The target was a helix-hairpin-helix domain-containing protein from Verrucomicrobiaceae.

Target sequence: MIVTGESALYHRQPAEQAGPGRIDINFGSQQELESLPGIGPVLAKAIMAARPFSSVEDLVRVRGVGSTQVEKLRPLIKAGRGRRSVDLR

Starting nanobody, numbered sequentially along the chain: EVQLVESGGGLVQAGGSLRLSCAASGRTSSILFVGWFRQAPGKERTFVARILGRGGSTYYADSVKGRFTISRDNAKNTVYLQMNSLKPEDTAIYYCAALDLRFGTGEFHYWGQGTQVTVSS

The predicted pose of the binder on its target:
Amino acid sequence: MIVTGESALYHRQPAEQAGPGRIDINFGSQQELESLPGIGPVLAKAIMAARPFSSVEDLVRVRGVGSTQVEKLRPLIKAGRGRRSVDLR
Amino acid sequence: EVQLVESGGGLVQAGGSLRLSCAASGRTSSILFVGWFRQAPGKERTFVARILGRGGSTYYADSVKGRFTISRDNAKNTVYLQMNSLKPEDTAIYYCAALDLRFGTGEFHYWGQGTQVTVSS
């Protein structure tokens, strides 16, 4: 039995767009990157080797990732920034 | 189509533990993430934790890191949320959700009906 009492669109807008549904191209594991459509082990390793990315658009620097691929990936990825200060030494 | 059924909610004292289950059925092969969200009375639904649909990599909201653990039993197609060191502010309806790659968005598309967790002080 599926609950249908509320509009799914109304509840999804502000909380879902930027967070948990995205894989971080700067900090995500190889396993996470390989879960993306069109990203196999070779591309996942290439993405890791080209880190850091200043934006999701910056993925086009990776050989094998074109602008069409980036647009398909855009809703599934983010380019996270490192923590300020101490945690990443 | 994917169906999600949560179980394991209940009343627990502060400092206690509880384990939630989310059983998934249907066409699950394209699920990228299974996750848990929660909604306290009068507040918006907020993210708790998620795991890759095939298992492995996890991600947690800062408020639950170190206390909650998400895991997956691939044979049972079930995702668990182990909640330790519970606090009254963890009181909420907990929802299981799944993000399906077929929709091409970063939004969770399938939702369970929720299970109540109440943490008394």
């Amino acid at each position: 039995m599926i609950v249908t009492g509320e509009s799914a669109l109304y509840h999804r807008q502000p909380a879902e767009q930027a967070g948990p549904g995205r894989i971080d191209i700067n900090f995500g594991s190889q396993q996470e990157l390989e879960s993306l459509p069109g990203i196999g082990p070779v591309l996942a390793k290439a993405i890791m080797a080209a880190r850091p990315f200043s934006s999701v658009e910056d993925l086009v620097r990776v050989r094998g990732v074109g602008s069409t691929q980036v647009e398909k990936l855009r809703p599934l990825i983010k380019a996270g920034r490192g923590r300020r200060s101490v945690d990443l030494r | 189509e994917v169906q999600l059924v949560e179980s394991g909610g209940g009343l627990v004292q502060a400092g206690g533990s509880l384990r939630l289950s989310c059983a998934a059925s249907g066409r699950t092969s394209s699920i990228l993430f299974v996750g848990w969200f929660r909604q306290a009375p009068g507040k918006e639904r907020t993210f708790v934790a998620r795991i890759l649909g095939r298992g492995g990599s996890t991600y947690y909201a800062d408020s639950v890191k170190g206390r909650f653990t998400i895991s997956r039993d691939n044979a049972k197609n079930t995702v668990y949320l182990q909640m330790n060191s519970l606090k009254p502010e963890d009181t909420a309806i907990y929802y299981c959700a799944a993000l399906d790659l077929r929709f091409g968005t970063g939004e969770f598309h399938y939702w369970g009906q929720g299970t109540q967790v109440t943490v008394s002080s």

All structures and effects described here were computed, not measured by experiment.

## Trial 1: Y59F+L99V+F108V

The binder bearing Y59F+L99V+F108V was predicted to fall far short of the starting design, and it could not be placed reliably on the target. In the binder's CDR3, Leu99 had rested against the target's Gly21 and Phe108 against its Pro20, while Tyr59 in CDR2 only grazed the target's Lys78. The shorter valines may have left that loop uncovered, though no substitution was isolated.

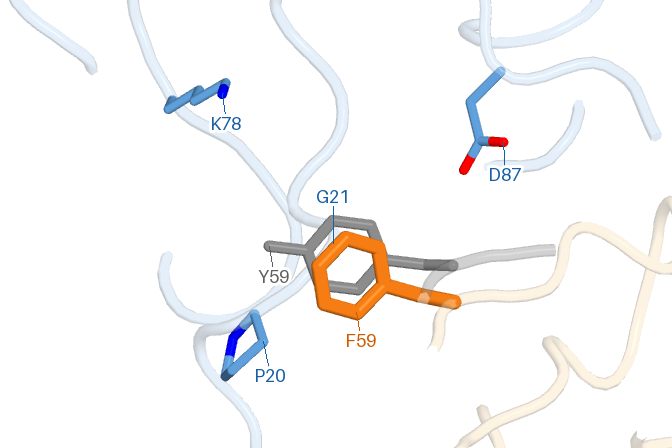
Y59F near the target's Pro20, Gly21, Lys78 and Asp87, with the old side chain gray, the new one orange and target residues blue. The close-ups each come from a single predicted structure, whose polar contacts are dashed; only those that persist from model to model count as bonds in the text.

## Trial 2: G56N

G56N was predicted to be beneficial for binding, and it became the current lead. Gly56 in CDR2 had only brushed the target's Gln31, whereas asparagine made a backbone hydrogen bond to it. The pose shifted, bringing the binder's Phe33 against the target's Pro20. Since the bond used the backbone, asparagine may have helped by shaping the loop.

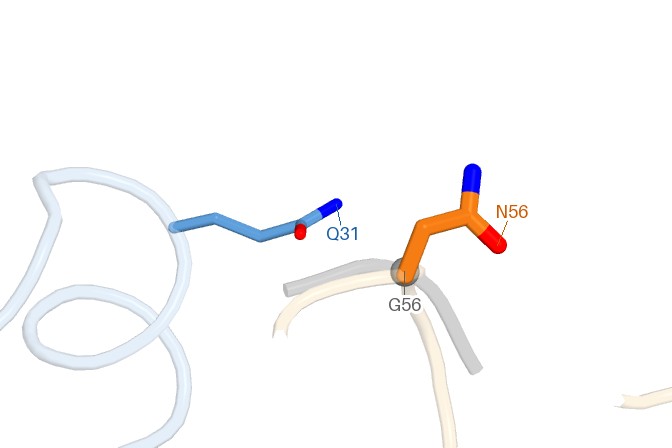
G56N beside the target's Gln31.

## Trial 3: G55F

The G55F variant was modelled as a weaker binder than the current lead. Phenylalanine at this CDR2 position lay against the target's Gln31, which glycine had scarcely reached, and the binder's Leu101 gained the target's Pro37. However, the shifted pose separated the binder's Leu32, Phe33 and Leu52 from the target's Ile23, Pro20 and Gln31, respectively. The ring apparently cost more packing than it added.

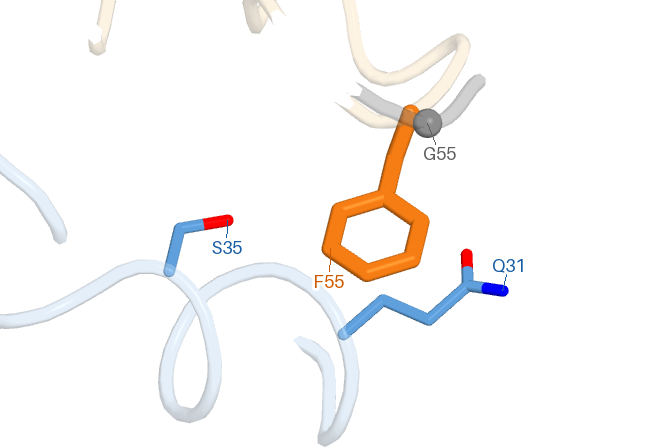
G55F with the target's Gln31 and Ser35.

## Trial 4: Y59H+L99H+F108V

Y59H+L99H+F108V sent predicted binding sharply down, leaving no dependable pose. In the current lead, Tyr59 had contacted the target's Gln17, and Leu99 and Phe108 had covered its Gly21 and Pro20. A polar histidine and a small valine may have suited that loop poorly. F108V recurred from trial 1, but was never tested alone.

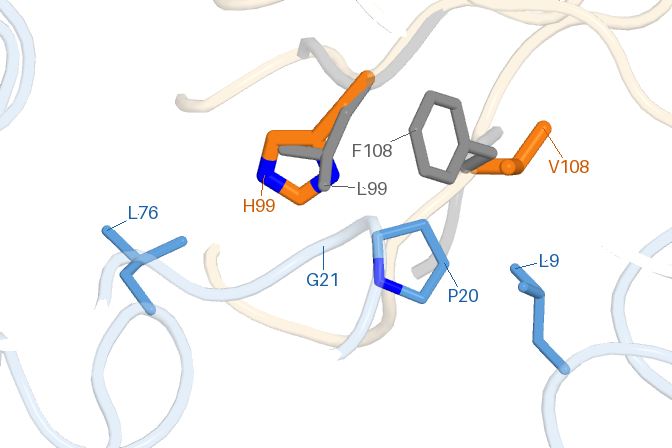
F108V and L99H laid onto the earlier pose, with the target's Leu9, Pro20, Gly21 and Leu76.

## Trial 5: R50W+Y59L+E107W

With R50W+Y59L+E107W, binding would probably be severely compromised, as the model found no convincing complex. Arg50 in CDR2 had hydrogen-bonded to the backbone of the target's Pro20 and formed a salt bridge with its Glu32, which uncharged tryptophan could not reproduce. The binder's Tyr59 had met the target's Gln17, and its Glu107 had no steady partner. Losing arginine was a plausible but unproven cause.

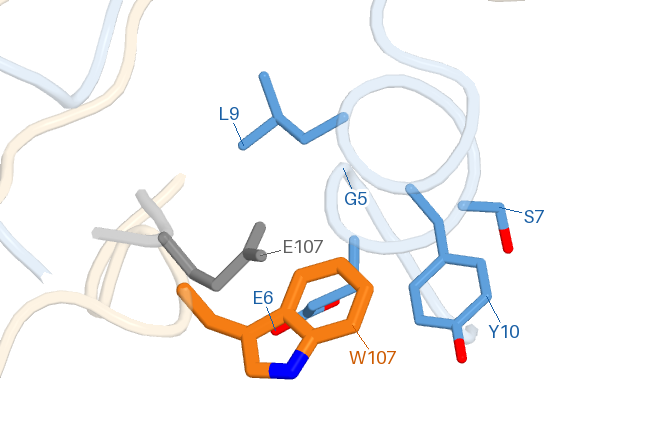
E107W laid onto the earlier pose, near the target's Gly5, Glu6, Ser7, Leu9 and Tyr10.

## Trial 6: F33W

The binder bearing F33W greatly underperformed the current lead in the prediction and had no trustworthy pose. Phe33 in CDR1 had nestled against the target's Pro20, Gly21 and Ile23. The larger indole may not have fitted this particular arrangement of the interface.

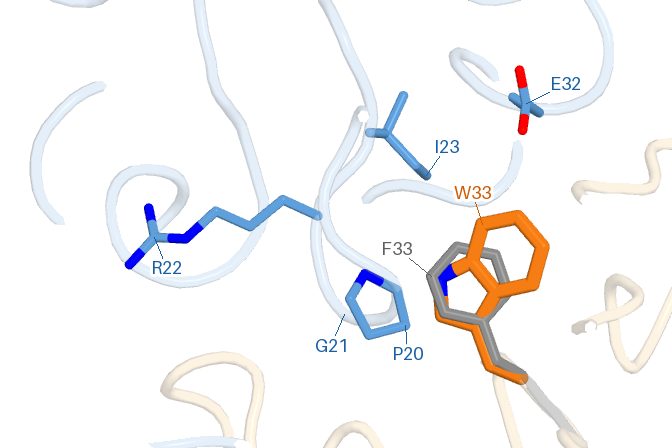
F33W laid onto the earlier pose, with the target's Pro20, Gly21, Arg22, Ile23 and Glu32.

## Trial 7: L52F

L52F was predicted to be highly detrimental, and the binder's placement became uncertain. Leu52 in CDR2 had sat against the target's helical Gln31 and Glu32. Phenylalanine kept the hydrophobic character, so its greater size and flat shape were the likelier problem.

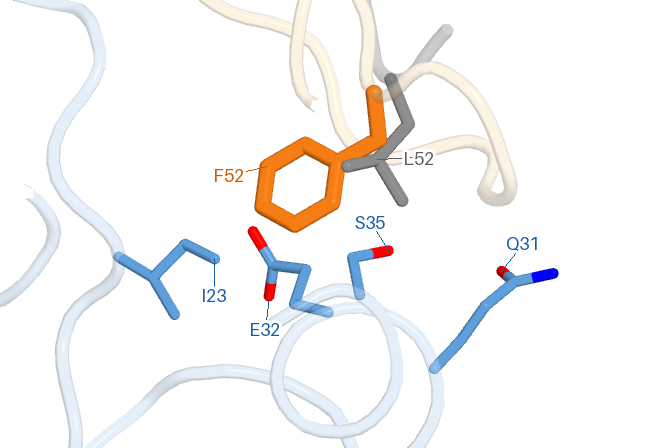
L52F with the target's Ile23, Gln31, Glu32 and Ser35.

## Trial 8: L101E

The L101E variant was computed to be a much weaker binder, with no credible docking. Leu101 in CDR3 had made a hydrophobic contact with the target's Leu76. Glutamate would have put a charge against that nonpolar side chain, probably at a high cost in shedding water.

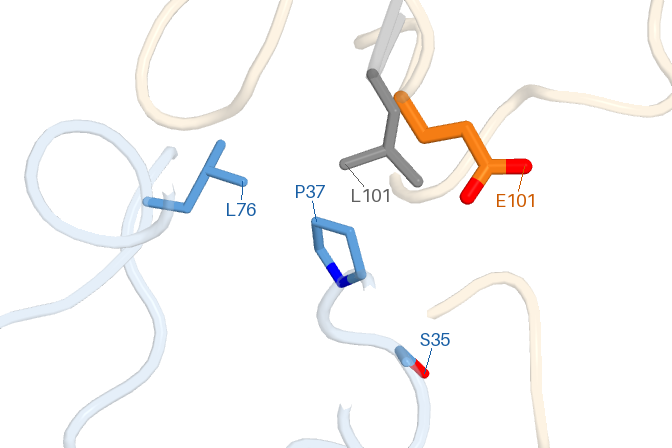
L101E laid onto the earlier pose, with the target's Ser35, Pro37 and Leu76.

## Trial 9: T105D

T105D moved predicted binding up, and the variant became the current lead. Thr105 in CDR3 had skimmed the target's Pro75 and Leu76, and aspartate skimmed only Pro75, so local contacts did not explain the gain.

The pose shifted, and new hydrogen bonds joined the binder's Arg50 to the target's Arg22 backbone and the binder's Ser57 to the target's Ser29. These perhaps outweighed the loss of Phe33's contact with the target's Pro20 and of a backbone hydrogen bond between the binder's Gly106 and the target's Pro75.

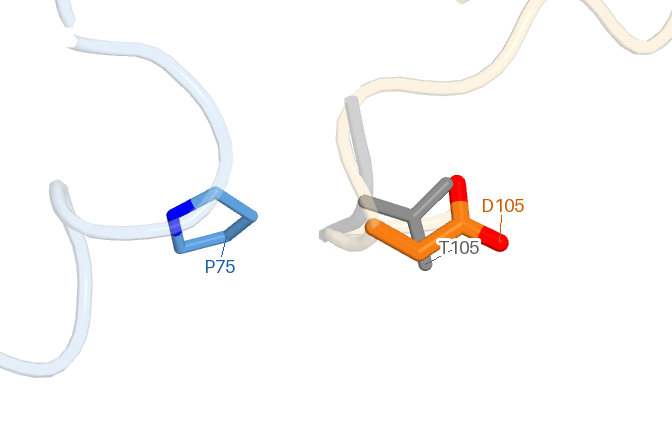
T105D beside the target's Pro75.

## Trial 10: G55F

Made on the new lead, G55F would probably impair binding greatly. Phenylalanine again met the target's Gln31 and displaced the binder, whose Leu52 lost that same residue. The binder's Arg54 gained a hydrogen bond to the target's Glu34 backbone, but its Arg50 let go of the target's Pro20 and Arg22 backbone. On both leads, bulk here seemed to disturb more valuable contacts.

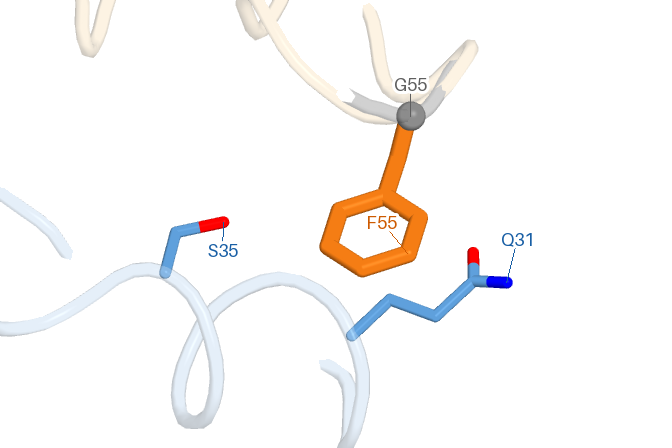
G55F with the target's Gln31 and Ser35.

## Trial 11: F33Y+R50P+S57P

The binder bearing F33Y+R50P+S57P was predicted to do far worse than the current lead, and no reliable complex emerged. Its Phe33 had covered the target's Gly21 and Ile23. Its Arg50 had bonded to the target's Pro20, Arg22 and Glu32, and its Ser57 to the target's Ser29 and Gln31. Prolines cannot donate hydrogen bonds and may have distorted CDR2, although the tyrosine could also have contributed.

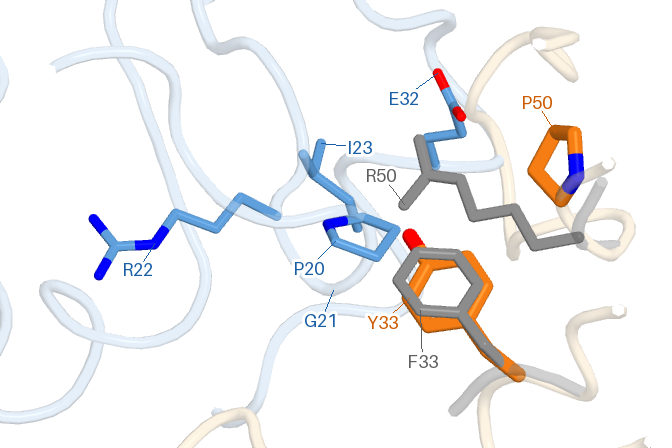
F33Y and R50P laid onto the earlier pose, with the target's Pro20, Gly21, Arg22, Ile23 and Glu32.

## Trial 12: F33W

Applied to this lead, F33W was predicted to be roughly neutral and was not kept. Tryptophan retained the target's Gly21 and Ile23, reached its Glu32 and hydrogen-bonded to the Gly21 backbone. The binder's Tyr59 also gained a hydrogen bond and packing with that glutamate.

In exchange, the binder's Arg50 lost its salt bridge and its bond to the target's Arg22, and the binder's Ser57 lost its backbone bond to the target's Gln31. The contrast with trial 6 suggested that the pose adopted after T105D left more room for an indole.

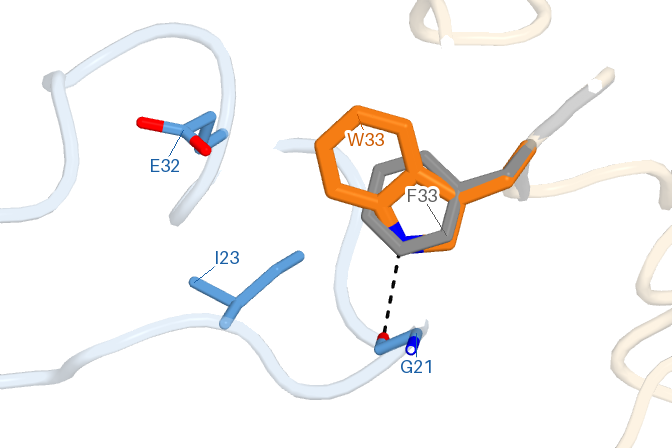
F33W with the target's Gly21, Ile23 and Glu32, the old binder laid onto the new pose.

## Trial 13: F33Y+L52S+G104S

The F33Y+L52S+G104S variant was modelled as far weaker and could not be positioned with confidence. Serine at binder position 52 probably removed leucine's packing against the target's Gln31 and Glu32, while Tyr33 brought a hydroxyl toward its Gly21 and Ile23. The binder's Gly104 had been only marginally near the target's Pro75. The individual effects could not be separated.

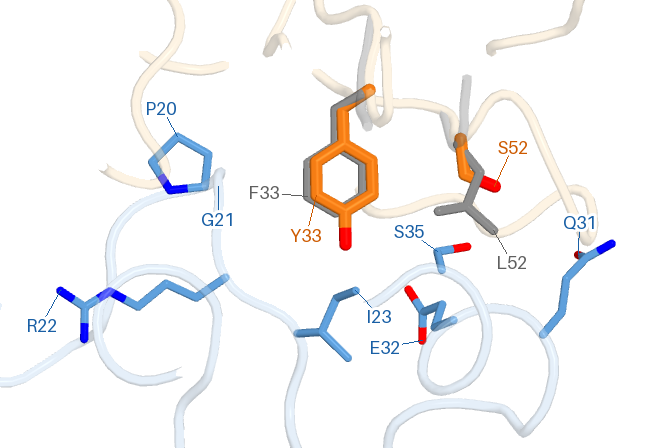
F33Y and L52S laid onto the earlier pose, with the target's Pro20, Gly21, Arg22, Ile23, Gln31, Glu32 and Ser35.

## Trial 14: L99I

L99I brought predicted binding down relative to the current lead. Isoleucine still touched the target's Gly21, but the pose moved. The binder's Phe108 left the target's Pro20, and its Arg50 and Ser57 lost their hydrogen bonds to the target's Arg22 and Ser29. Branching closer to the backbone apparently altered how the binder sat.

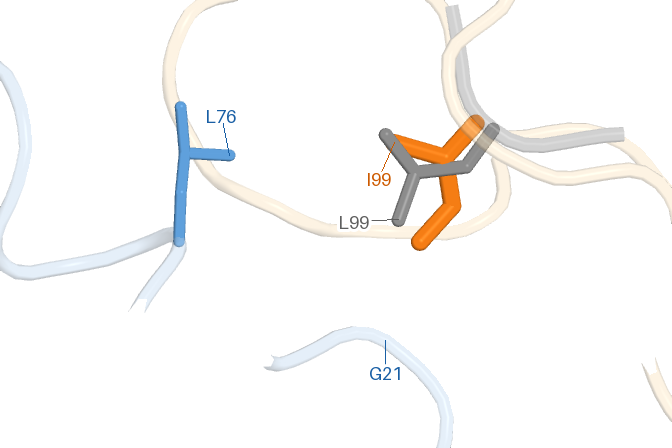
L99I with the target's Gly21 and Leu76.

## Trial 15: F33H

If F33H were made, binding would probably suffer badly, since no dependable pose was found. Histidine is smaller and more polar than phenylalanine, and likely offered too little nonpolar surface to the target's Gly21 and Ile23.

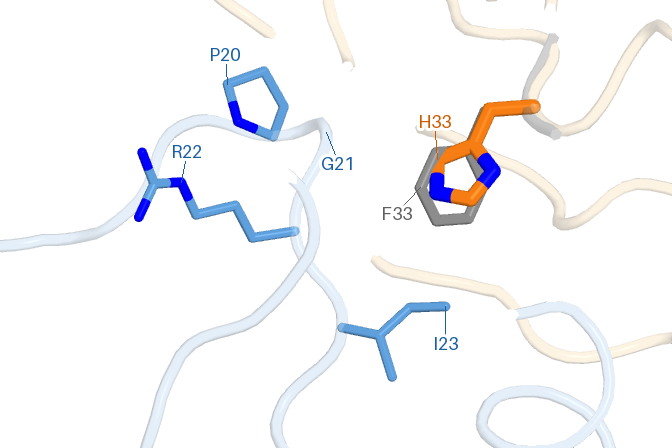
F33H laid onto the earlier pose, with the target's Pro20, Gly21, Arg22 and Ile23.

## Trial 16: S57K

The binder bearing S57K fell well behind the current lead in the prediction, with its placement unresolved. Ser57 had hydrogen-bonded to the target's Ser29 and Gln31 while tucked against its Glu32. Despite a charge complementary to that glutamate, lysine was probably too long for this close polar fit.

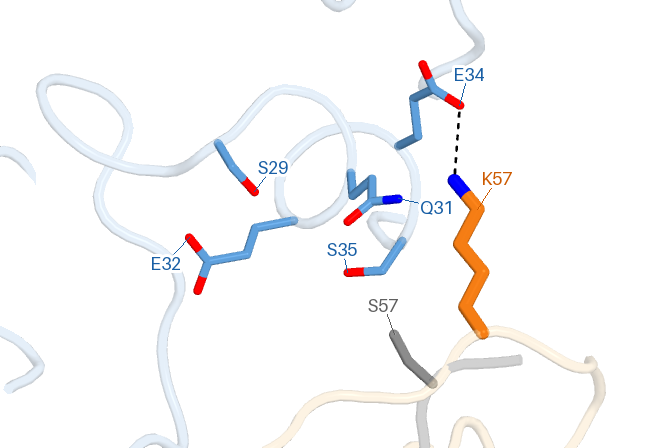
S57K with the target's Ser29, Gln31, Glu32, Glu34 and Ser35.

## Trial 17: L32S

L32S was predicted to be strongly detrimental, and the binder found no settled position. Leu32 in CDR1 had leaned against the target's Ser35. Serine presumably left a gap there, though the loss of packing might not account for so large an effect.

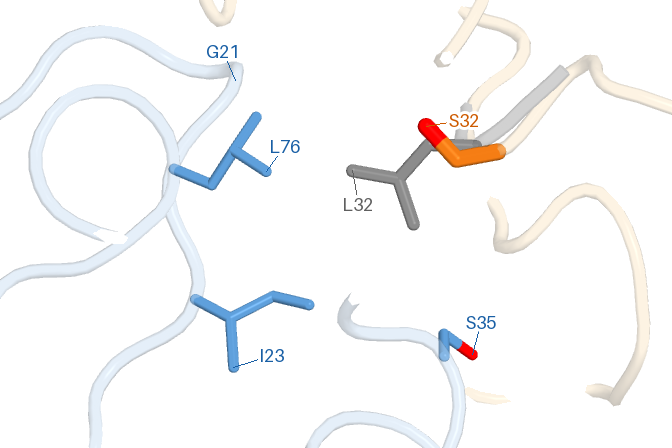
L32S laid onto the earlier pose, with the target's Gly21, Ile23, Ser35 and Leu76.

## Trial 18: F33W+V34I+Y59S

The F33W+V34I+Y59S variant was predicted to be the stronger binder and became the current lead. Trp33 again covered the target's Gly21, Ile23 and Glu32 and hydrogen-bonded to the Gly21 backbone. The binder's Ile34, like valine before it, made no steady contact, and its Ser59 only grazed the target's Glu32.

The binder's Arg50 lost its salt bridge but, unlike in trial 12, kept its bond to the target's Arg22. Because F33W alone had been neutral on the same lead, the gain apparently required V34I, Y59S or both. The smaller residue at 59 may have eased crowding near the target's Glu32.

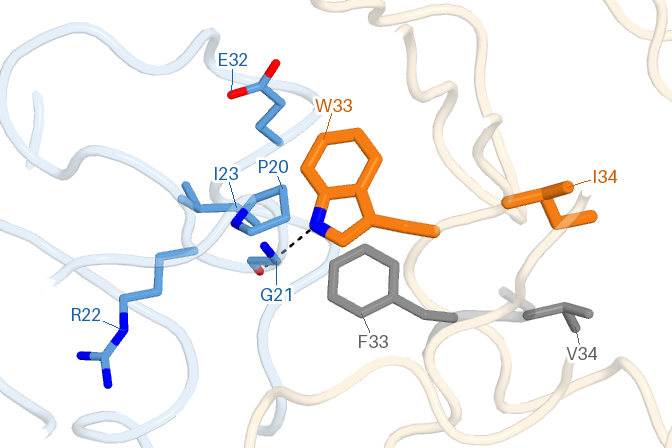
F33W and V34I with the target's Pro20, Gly21, Arg22, Ile23 and Glu32.

## The final design and the target's preferences

The best design overall carried F33W+V34I+G56N+Y59S+T105D. It was predicted to bind far better than the starting nanobody, with a confidently modelled interface.

Final sequence: EVQLVESGGGLVQAGGSLRLSCAASGRTSSILWIGWFRQAPGKERTFVARILGRGNSTSYADSVKGRFTISRDNAKNTVYLQMNSLKPEDTAIYYCAALDLRFGDGEFHYWGQGTQVTVSS

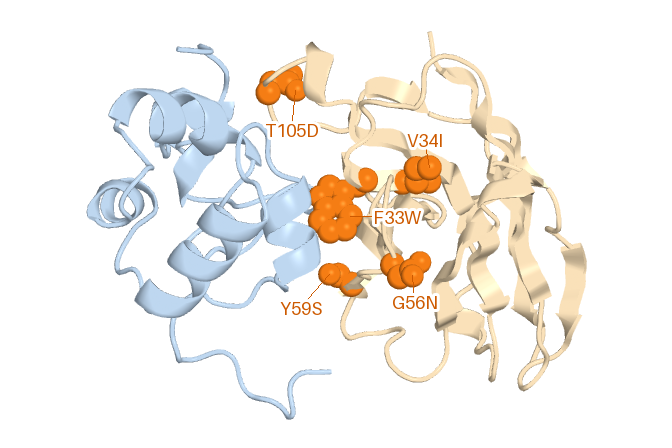
The final complex, with the target pale blue, the binder pale orange and side chains that differ from the start as orange spheres.

The predictions favored hydrophobic cover over the target's loop from Pro20 to Ile23, combined with hydrogen bonds to its backbone. The binder's Phe108 and framework Phe37 and Phe47 surrounded Pro20, and its Leu99 lay over Gly21. Binder position 33 needed a large, mostly nonpolar aromatic, with tryptophan acceptable only in some backgrounds. The binder's Arg50 kept its backbone bonds in the final design, whereas its salt bridge was dispensable.

Around the target's Ser29, Gln31 and Glu32, the predictions favored leucine at binder position 52, glycine at 55, asparagine at 56 and a small hydrogen-bonding serine at 57. The binder's Leu32 and Leu101 supplied nonpolar contact with the target's Ile23 and Ser35, and with its Leu76, respectively. Aspartate at binder position 105 helped, apparently indirectly.

The predictions argued against phenylalanine at binder positions 52 and 55, lysine at 57, histidine at 33, isoleucine at 99, and polar replacements for Leu32 or Leu101. Every variant that replaced the binder's Arg50 or Phe108 also fared very poorly, though always alongside other substitutions.